Sequence changes in a minibinder against glycerol-3-phosphate dehydrogenase

The target is glycerol-3-phosphate dehydrogenase [NAD(P)+] (gpsA) from Methanothermobacter thermautotrophicus.

Target sequence: MMVTVIGAGSFGTAIAQVLSWNAEMVRLMARRSEVVENINRTRENSAYHPGVKLRDNIEATLMDGSVLEESEYVFMAVPSGNLRSIVRSMNSSLEDKKIVSCIKGIEHPGLKTMSSVIREETGSRTVFSISGPNFADELIRGMTSGITVGASTRYAREIAGLLKSPRIILDHSENVEGVEFCGILKNVYAVAMGILDGQITGENHRHSLLTLCFREMNLILNEMGYGELHDRFCGFGDFLLTSTTDKSRNRTLGLMLGKKMRLSEDSTITIESLRSIRAIRELTEGLELPVLEMVYQTMQEPENVNLYIREFQERISRPEF

Starting binder sequence: SEKEKIVEEFQKRMEEAHKLLEEAAETGDREQAEELIEEAWEIAREARDYAEELGDPKLERRAWWMEEEIAYTHFEIAKEFGDKRQARKSWSIFWRAWRQIRKLE

In silico complex, binder last:
Amino acid sequence: MMVTVIGAGSFGTAIAQVLSWNAEMVRLMARRSEVVENINRTRENSAYHPGVKLRDNIEATLMDGSVLEESEYVFMAVPSGNLRSIVRSMNSSLEDKKIVSCIKGIEHPGLKTMSSVIREETGSRTVFSISGPNFADELIRGMTSGITVGASTRYAREIAGLLKSPRIILDHSENVEGVEFCGILKNVYAVAMGILDGQITGENHRHSLLTLCFREMNLILNEMGYGELHDRFCGFGDFLLTSTTDKSRNRTLGLMLGKKMRLSEDSTITIESLRSIRAIRELTEGLELPVLEMVYQTMQEPENVNLYIREFQERISRPEF
Amino acid sequence: SEKEKIVEEFQKRMEEAHKLLEEAAETGDREQAEELIEEAWEIAREARDYAEELGDPKLERRAWWMEEEIAYTHFEIAKEFGDKRQARKSWSIFWRAWRQIRKLE
């Protein structure tokens, strides 16, 4: 089976390497010719994974819909902001393909999931998702990773066959958008944990707050009809990874806010985090979400973080039984 | 009805601004990206004018949200091309849109 991965960034290259063990050939589409040449000539994507040798059955190409003719499955790993235009440019070449989104984003301001964007542009009904606790640098090196497959059972089995490895652990949900939404929610709660970590040092306290953050995430998932996903790799697994490791950019942002460190006016992670909070607040209007509110207030007025944490603490100290 | 026509004009502008914004994000050509961003701003301002004419806070909020996204995209383009001055300008514009949305709840 021939498989194409669109997007040769960090995750796209990692997933191409995973797929290369089961596919006859993997085509990896990149925007820049120097990336294509680096991969094809040296078996490396040095910009994203220095020192990692890619398998010989991976062939890099430029973005070109004609390359898709031989592929049955297409994995999307482009930045969320580029997805619609890339899909539009390849429209007819994608219409009859089985498309798997690897993207952990939402389209702004319309709040459309990546799978929804793909369906709108192509008319395809075979659009799926994968997500989980998958740092790309670990995944490409063959370290053990859990992945949730968002697809109907038949297609989930096909996708599982493409991902099969002794080091890949799979679980499944038929809720394609639910899998995607888990990836969207986790980042706000990683910021929340960072803020609280910046003020709080005891392990009992830290783990109690992790519980409250995850509980609130689950409240949102339940309200949106995605409750079954809470114990999947894309749910708890990815939340835990993102909220507890130093490699998480969102947790690091939260930590800086909790310590009252000055934020740069050109901080990419800050502006991305604000966009995520905007999206989640719009989707959860009417719900009482104390953690989300604390993050929202702190992001707007970081000089007042001590007040917002105190208000949060007072709110969660009230018994609800 | 007259209100229905204004809503249609608003929606057309929102769709066009979004399309221009996506093209700006994808092009890889700095000059073309800047031209597309300028055009997106003009169209988004027209959309906001229609929303304000209707007096509908939900549509006004959507229009400001589009402007917020244009600022974000311009920020990302500026970062890609190493234009620190434009990145800081885009950051300021993003925050102004953010605050306008907050006023509208």

All structures and mutation effects here are computed predictions, not measurements.

Should I expect E to D at binder position 69 to boost binding? No, expect a steep decline. In the binder's third helix, E69 rests against target H108 and P109 and forms a salt bridge with target R275. With D69, the binder cannot be placed reliably. Aspartate keeps the charge but is one carbon shorter, so reach probably matters. The starting design remains the template, the best design so far, on which each step builds.

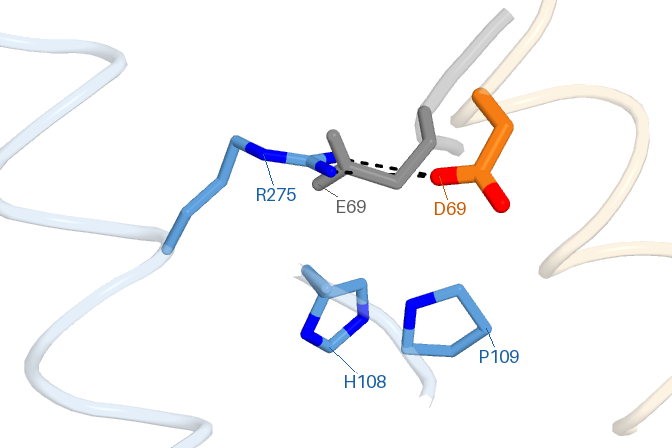
E to D at position 69, with the old side chain in gray, the new one in orange, and target H108, P109 and R275 in blue. These views use one predicted model apiece and draw its polar contacts as dashes; the discussion ignores those that don't recur across predictions.

Does E to N at position 76 favour binding or disfavour it? It slightly disfavours it, in the prediction. Binder E76, in helix 3, lies near the like-charged target E272, whereas N76 has no lasting contact. Removing a repulsion sounds helpful, but other contacts shift too, including the loss of a salt bridge from binder E22 to target R84, which may offset any benefit. E76 stays.

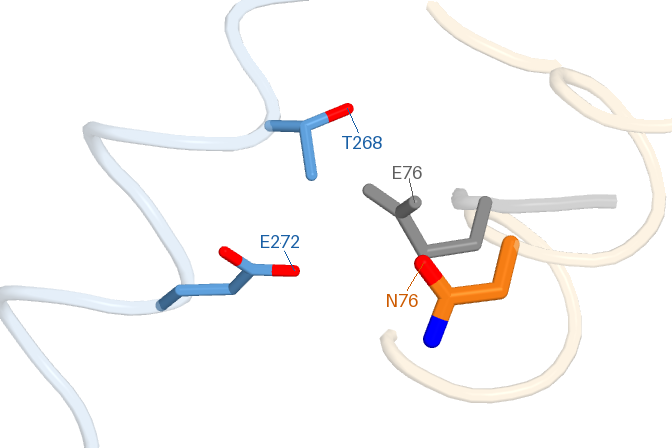
E to N at position 76, with target T268 and E272.

For S to A at position 92, in which direction does binding move, if any? No clear change is predicted. Neither serine nor alanine at this site in helix 4 makes steady contact with the target, perhaps because both are too short. The template keeps S92.

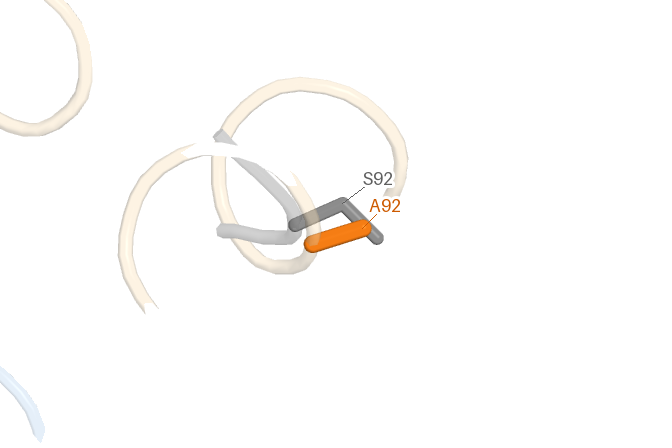
S to A at binder position 92.

Should I expect S to R at position 92 to boost binding? Yes, a boost is predicted. Where serine had no partner, R92 lies against target E265 and forms a salt bridge with it, although binder W91 loses its hydrogen bond to that residue's backbone. Since alanine makes no difference here, arginine's length and positive charge are the likely source of the gain. This variant becomes the template.

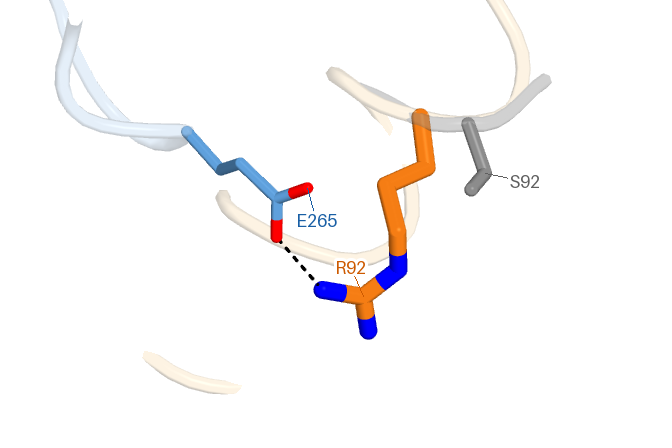
S to R at position 92, with target E265.

Does E to V at position 69 favour binding or disfavour it? It is predicted to disfavour it strongly. Valine is short, branched and uncharged, so it cannot reproduce glutamate's salt bridge to target R275, and no dependable bound arrangement emerges. Together with the aspartate result, this suggests that the site needs an acid of sufficient length. E69 is retained.

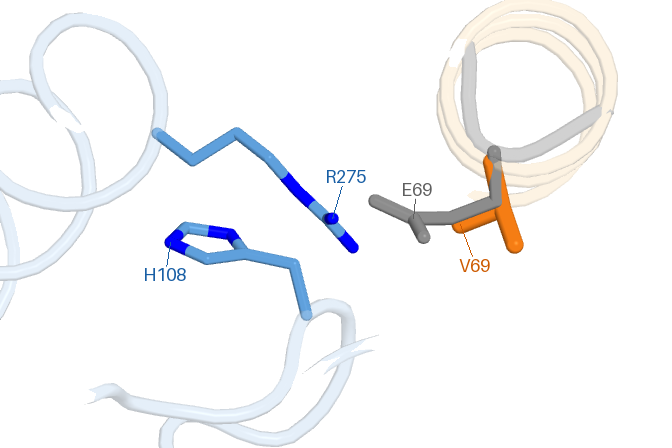
E to V at position 69, with target H108 and R275.

For R to D at position 88, in which direction does binding move, if any? Downward: predicted binding deteriorates sharply. Binder R88, in helix 4, forms a salt bridge with target D266 in the template, but with D88 the binder's placement becomes uncertain. The mutation would put an acid beside a target loop carrying E265 and D266, plausibly turning attraction into repulsion. It is not kept.

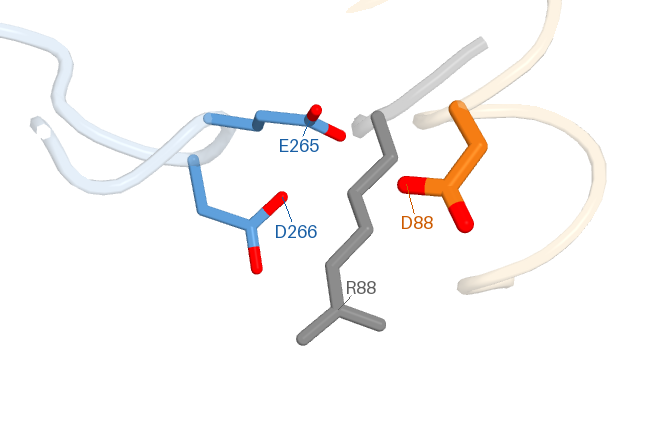
R to D at binder position 88, with target E265 and D266.

Should I expect W to R at position 65 to boost binding? No, expect a large decline. From helix 3, binder W65 spreads over target P109, L111, R278 and E282, while the arginine variant has no convincing docked position. Arginine could in principle pair with E282, but it probably cannot replace a broad ring against proline and leucine. W65 stays.

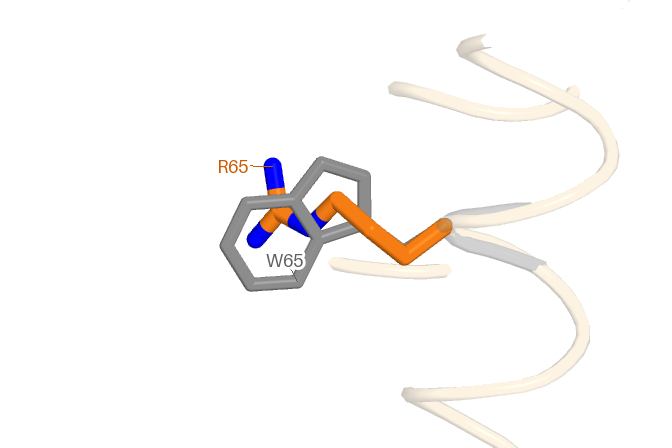
W to R at binder position 65.

Does H to R at position 18 favour binding or disfavour it? It favours it, according to the prediction. Binder H18, in helix 1, only grazes target P109. R18 sits near target R84 and R88, whose positive charges would ordinarily repel it, and a salt bridge from binder R102 to target E301 disappears. These contacts do not explain the gain. R18 joins R92 in the template.

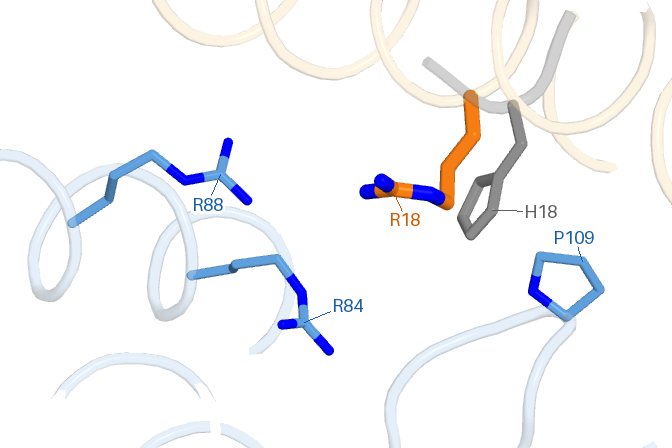
H to R at position 18, with target R84, R88 and P109.

For I to K at position 101, in which direction does binding move, if any? Downward: modelled binding is far weaker. Binder I101, toward the end of helix 4, leans on target R278, and with lysine the complex is no longer predicted with confidence. An arginine has a hydrocarbon stem that suits a nonpolar neighbour, whereas lysine would bring a second positive charge. The template is unchanged.

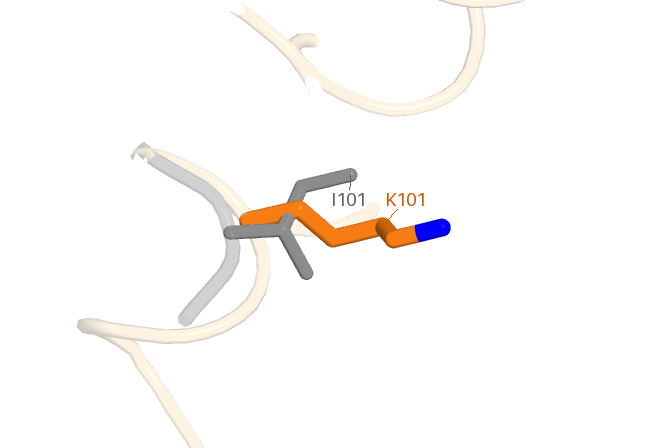
I to K at binder position 101.

Should I expect I to D at position 101 to boost binding? No, expect another large decline. Aspartate might seem a natural partner for target R278, yet replacing the isoleucine that touches it again leaves the binder without a reliable placement. Because both charges fare badly, nonpolar packing is probably what this position supplies. I101 stays.

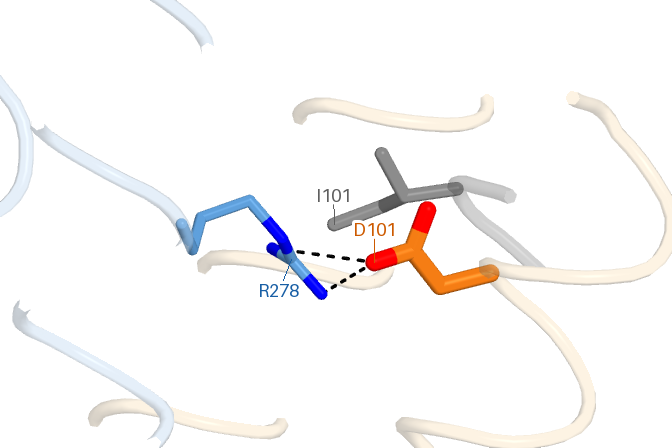
I to D at position 101, with target R278.

Does G to Y at position 28 favour binding or disfavour it? Neither, it seems from the prediction. G28, in a binder loop, hardly reaches target R31, while Y28 lies against it and forms a hydrogen bond to it. Other contacts are both gained and lost, and the added ones bring no net advantage. The template keeps glycine.

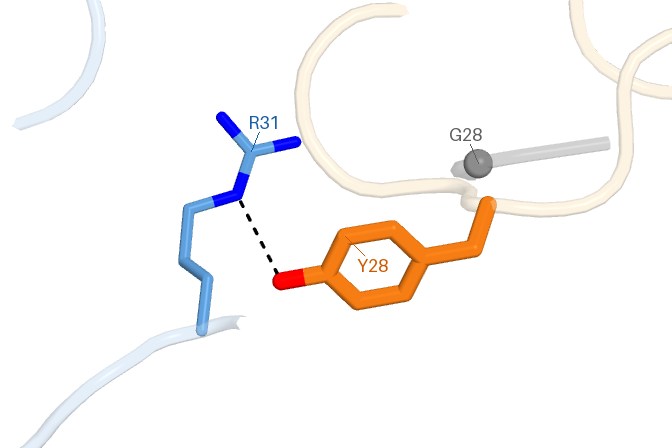
G to Y at position 28, with target R31.

For K to I at position 58, in which direction does binding move, if any? Downward: computed binding deteriorates greatly. Neither residue at this site in helix 3 holds a steady contact with the target, and the small shifts elsewhere do not account for the drop. An effect on the binder's own helix is possible, but that is conjecture. K58 is retained.

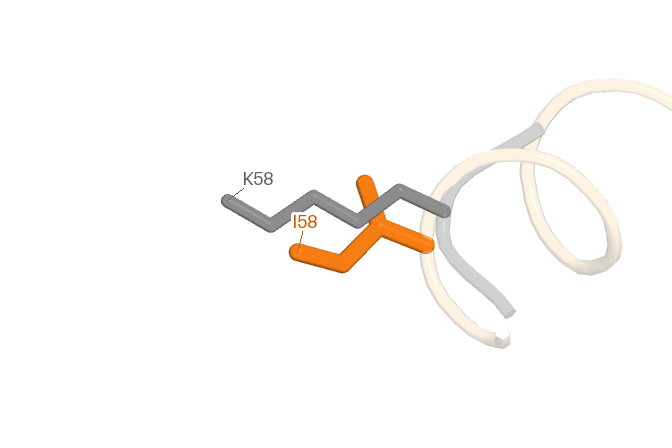
K to I at binder position 58.

Should I expect W to Y at position 95 to boost binding? Yes, a boost is expected. In the template, W95 of helix 4 touches target L274, M299 and Q300. Y95 keeps the contact with L274, adds target L263, and hydrogen bonds to the backbone of M299 and Q300. Nearby, binder W91 gains contacts with target L263 and S264 and a hydrogen bond to the backbone of S267. A smaller ring with a hydroxyl may let this region fit more closely. Y95 enters the template.

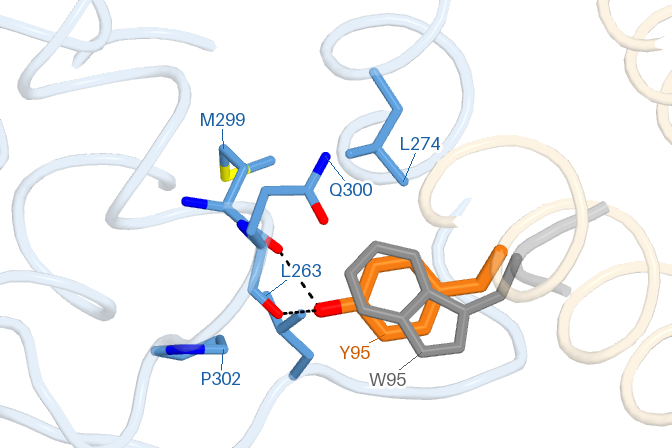
W to Y at position 95, with target L263, L274, M299, Q300 and P302.

Does F to D at position 75 favour binding or disfavour it? It heavily disfavours it, as modelled. Binder F75, in helix 3, nestles against target D266, T268 and I271. D75 keeps only the contact with I271, and the binder shifts on the target. Losing the ring and bringing an acid toward D266 may both contribute. F75 stays.

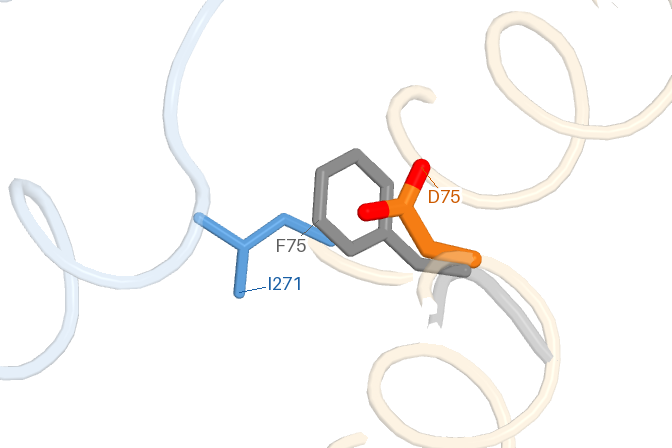
F to D at position 75, with target I271.

The best design of the series carries three mutations: H to R at position 18, S to R at position 92 and W to Y at position 95. Its predicted binding is far better than that of the starting design, and its interface is modelled with confidence.

Final binder sequence: SEKEKIVEEFQKRMEEARKLLEEAAETGDREQAEELIEEAWEIAREARDYAEELGDPKLERRAWWMEEEIAYTHFEIAKEFGDKRQARKSWRIFYRAWRQIRKLE

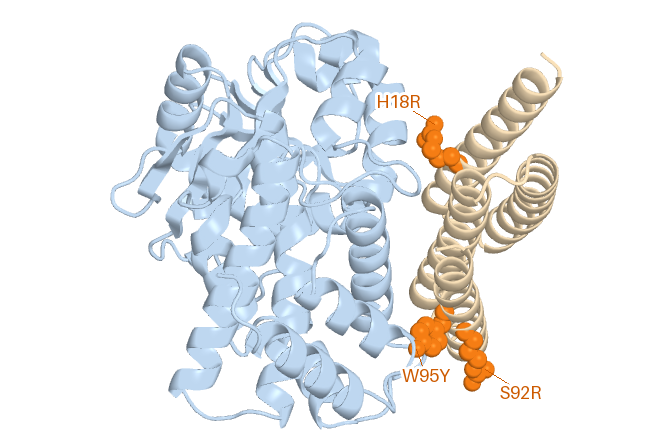
The whole final complex, with the target in pale blue, the binder in pale orange and the side chains that differ from the start as orange spheres.

Against this target, the predictions favour an interface carried mainly by binder helices 3 and 4. Its packing calls for large aromatic rings at positions 65 and 75, a nonpolar side chain at 101, and tyrosine over tryptophan at 95, where a hydroxyl can reach the target's backbone. Binder Y72, W91, F94 and W98 also lie against the target, although no step tests their replacement.

Around that packing, the predictions favour charged side chains long enough to reach their partners: binder E69 for target R275, and binder R88 and R92 for target D266 and E265. They also prefer arginine at 18, which pairs with target E107 in the final model, lysine over isoleucine at 58, and, slightly, glutamate over asparagine at 76. They argue against shortening E69, placing an acid opposite the target's acidic loop, or trading a packing residue for a charged one, even when an opposite charge lies close by.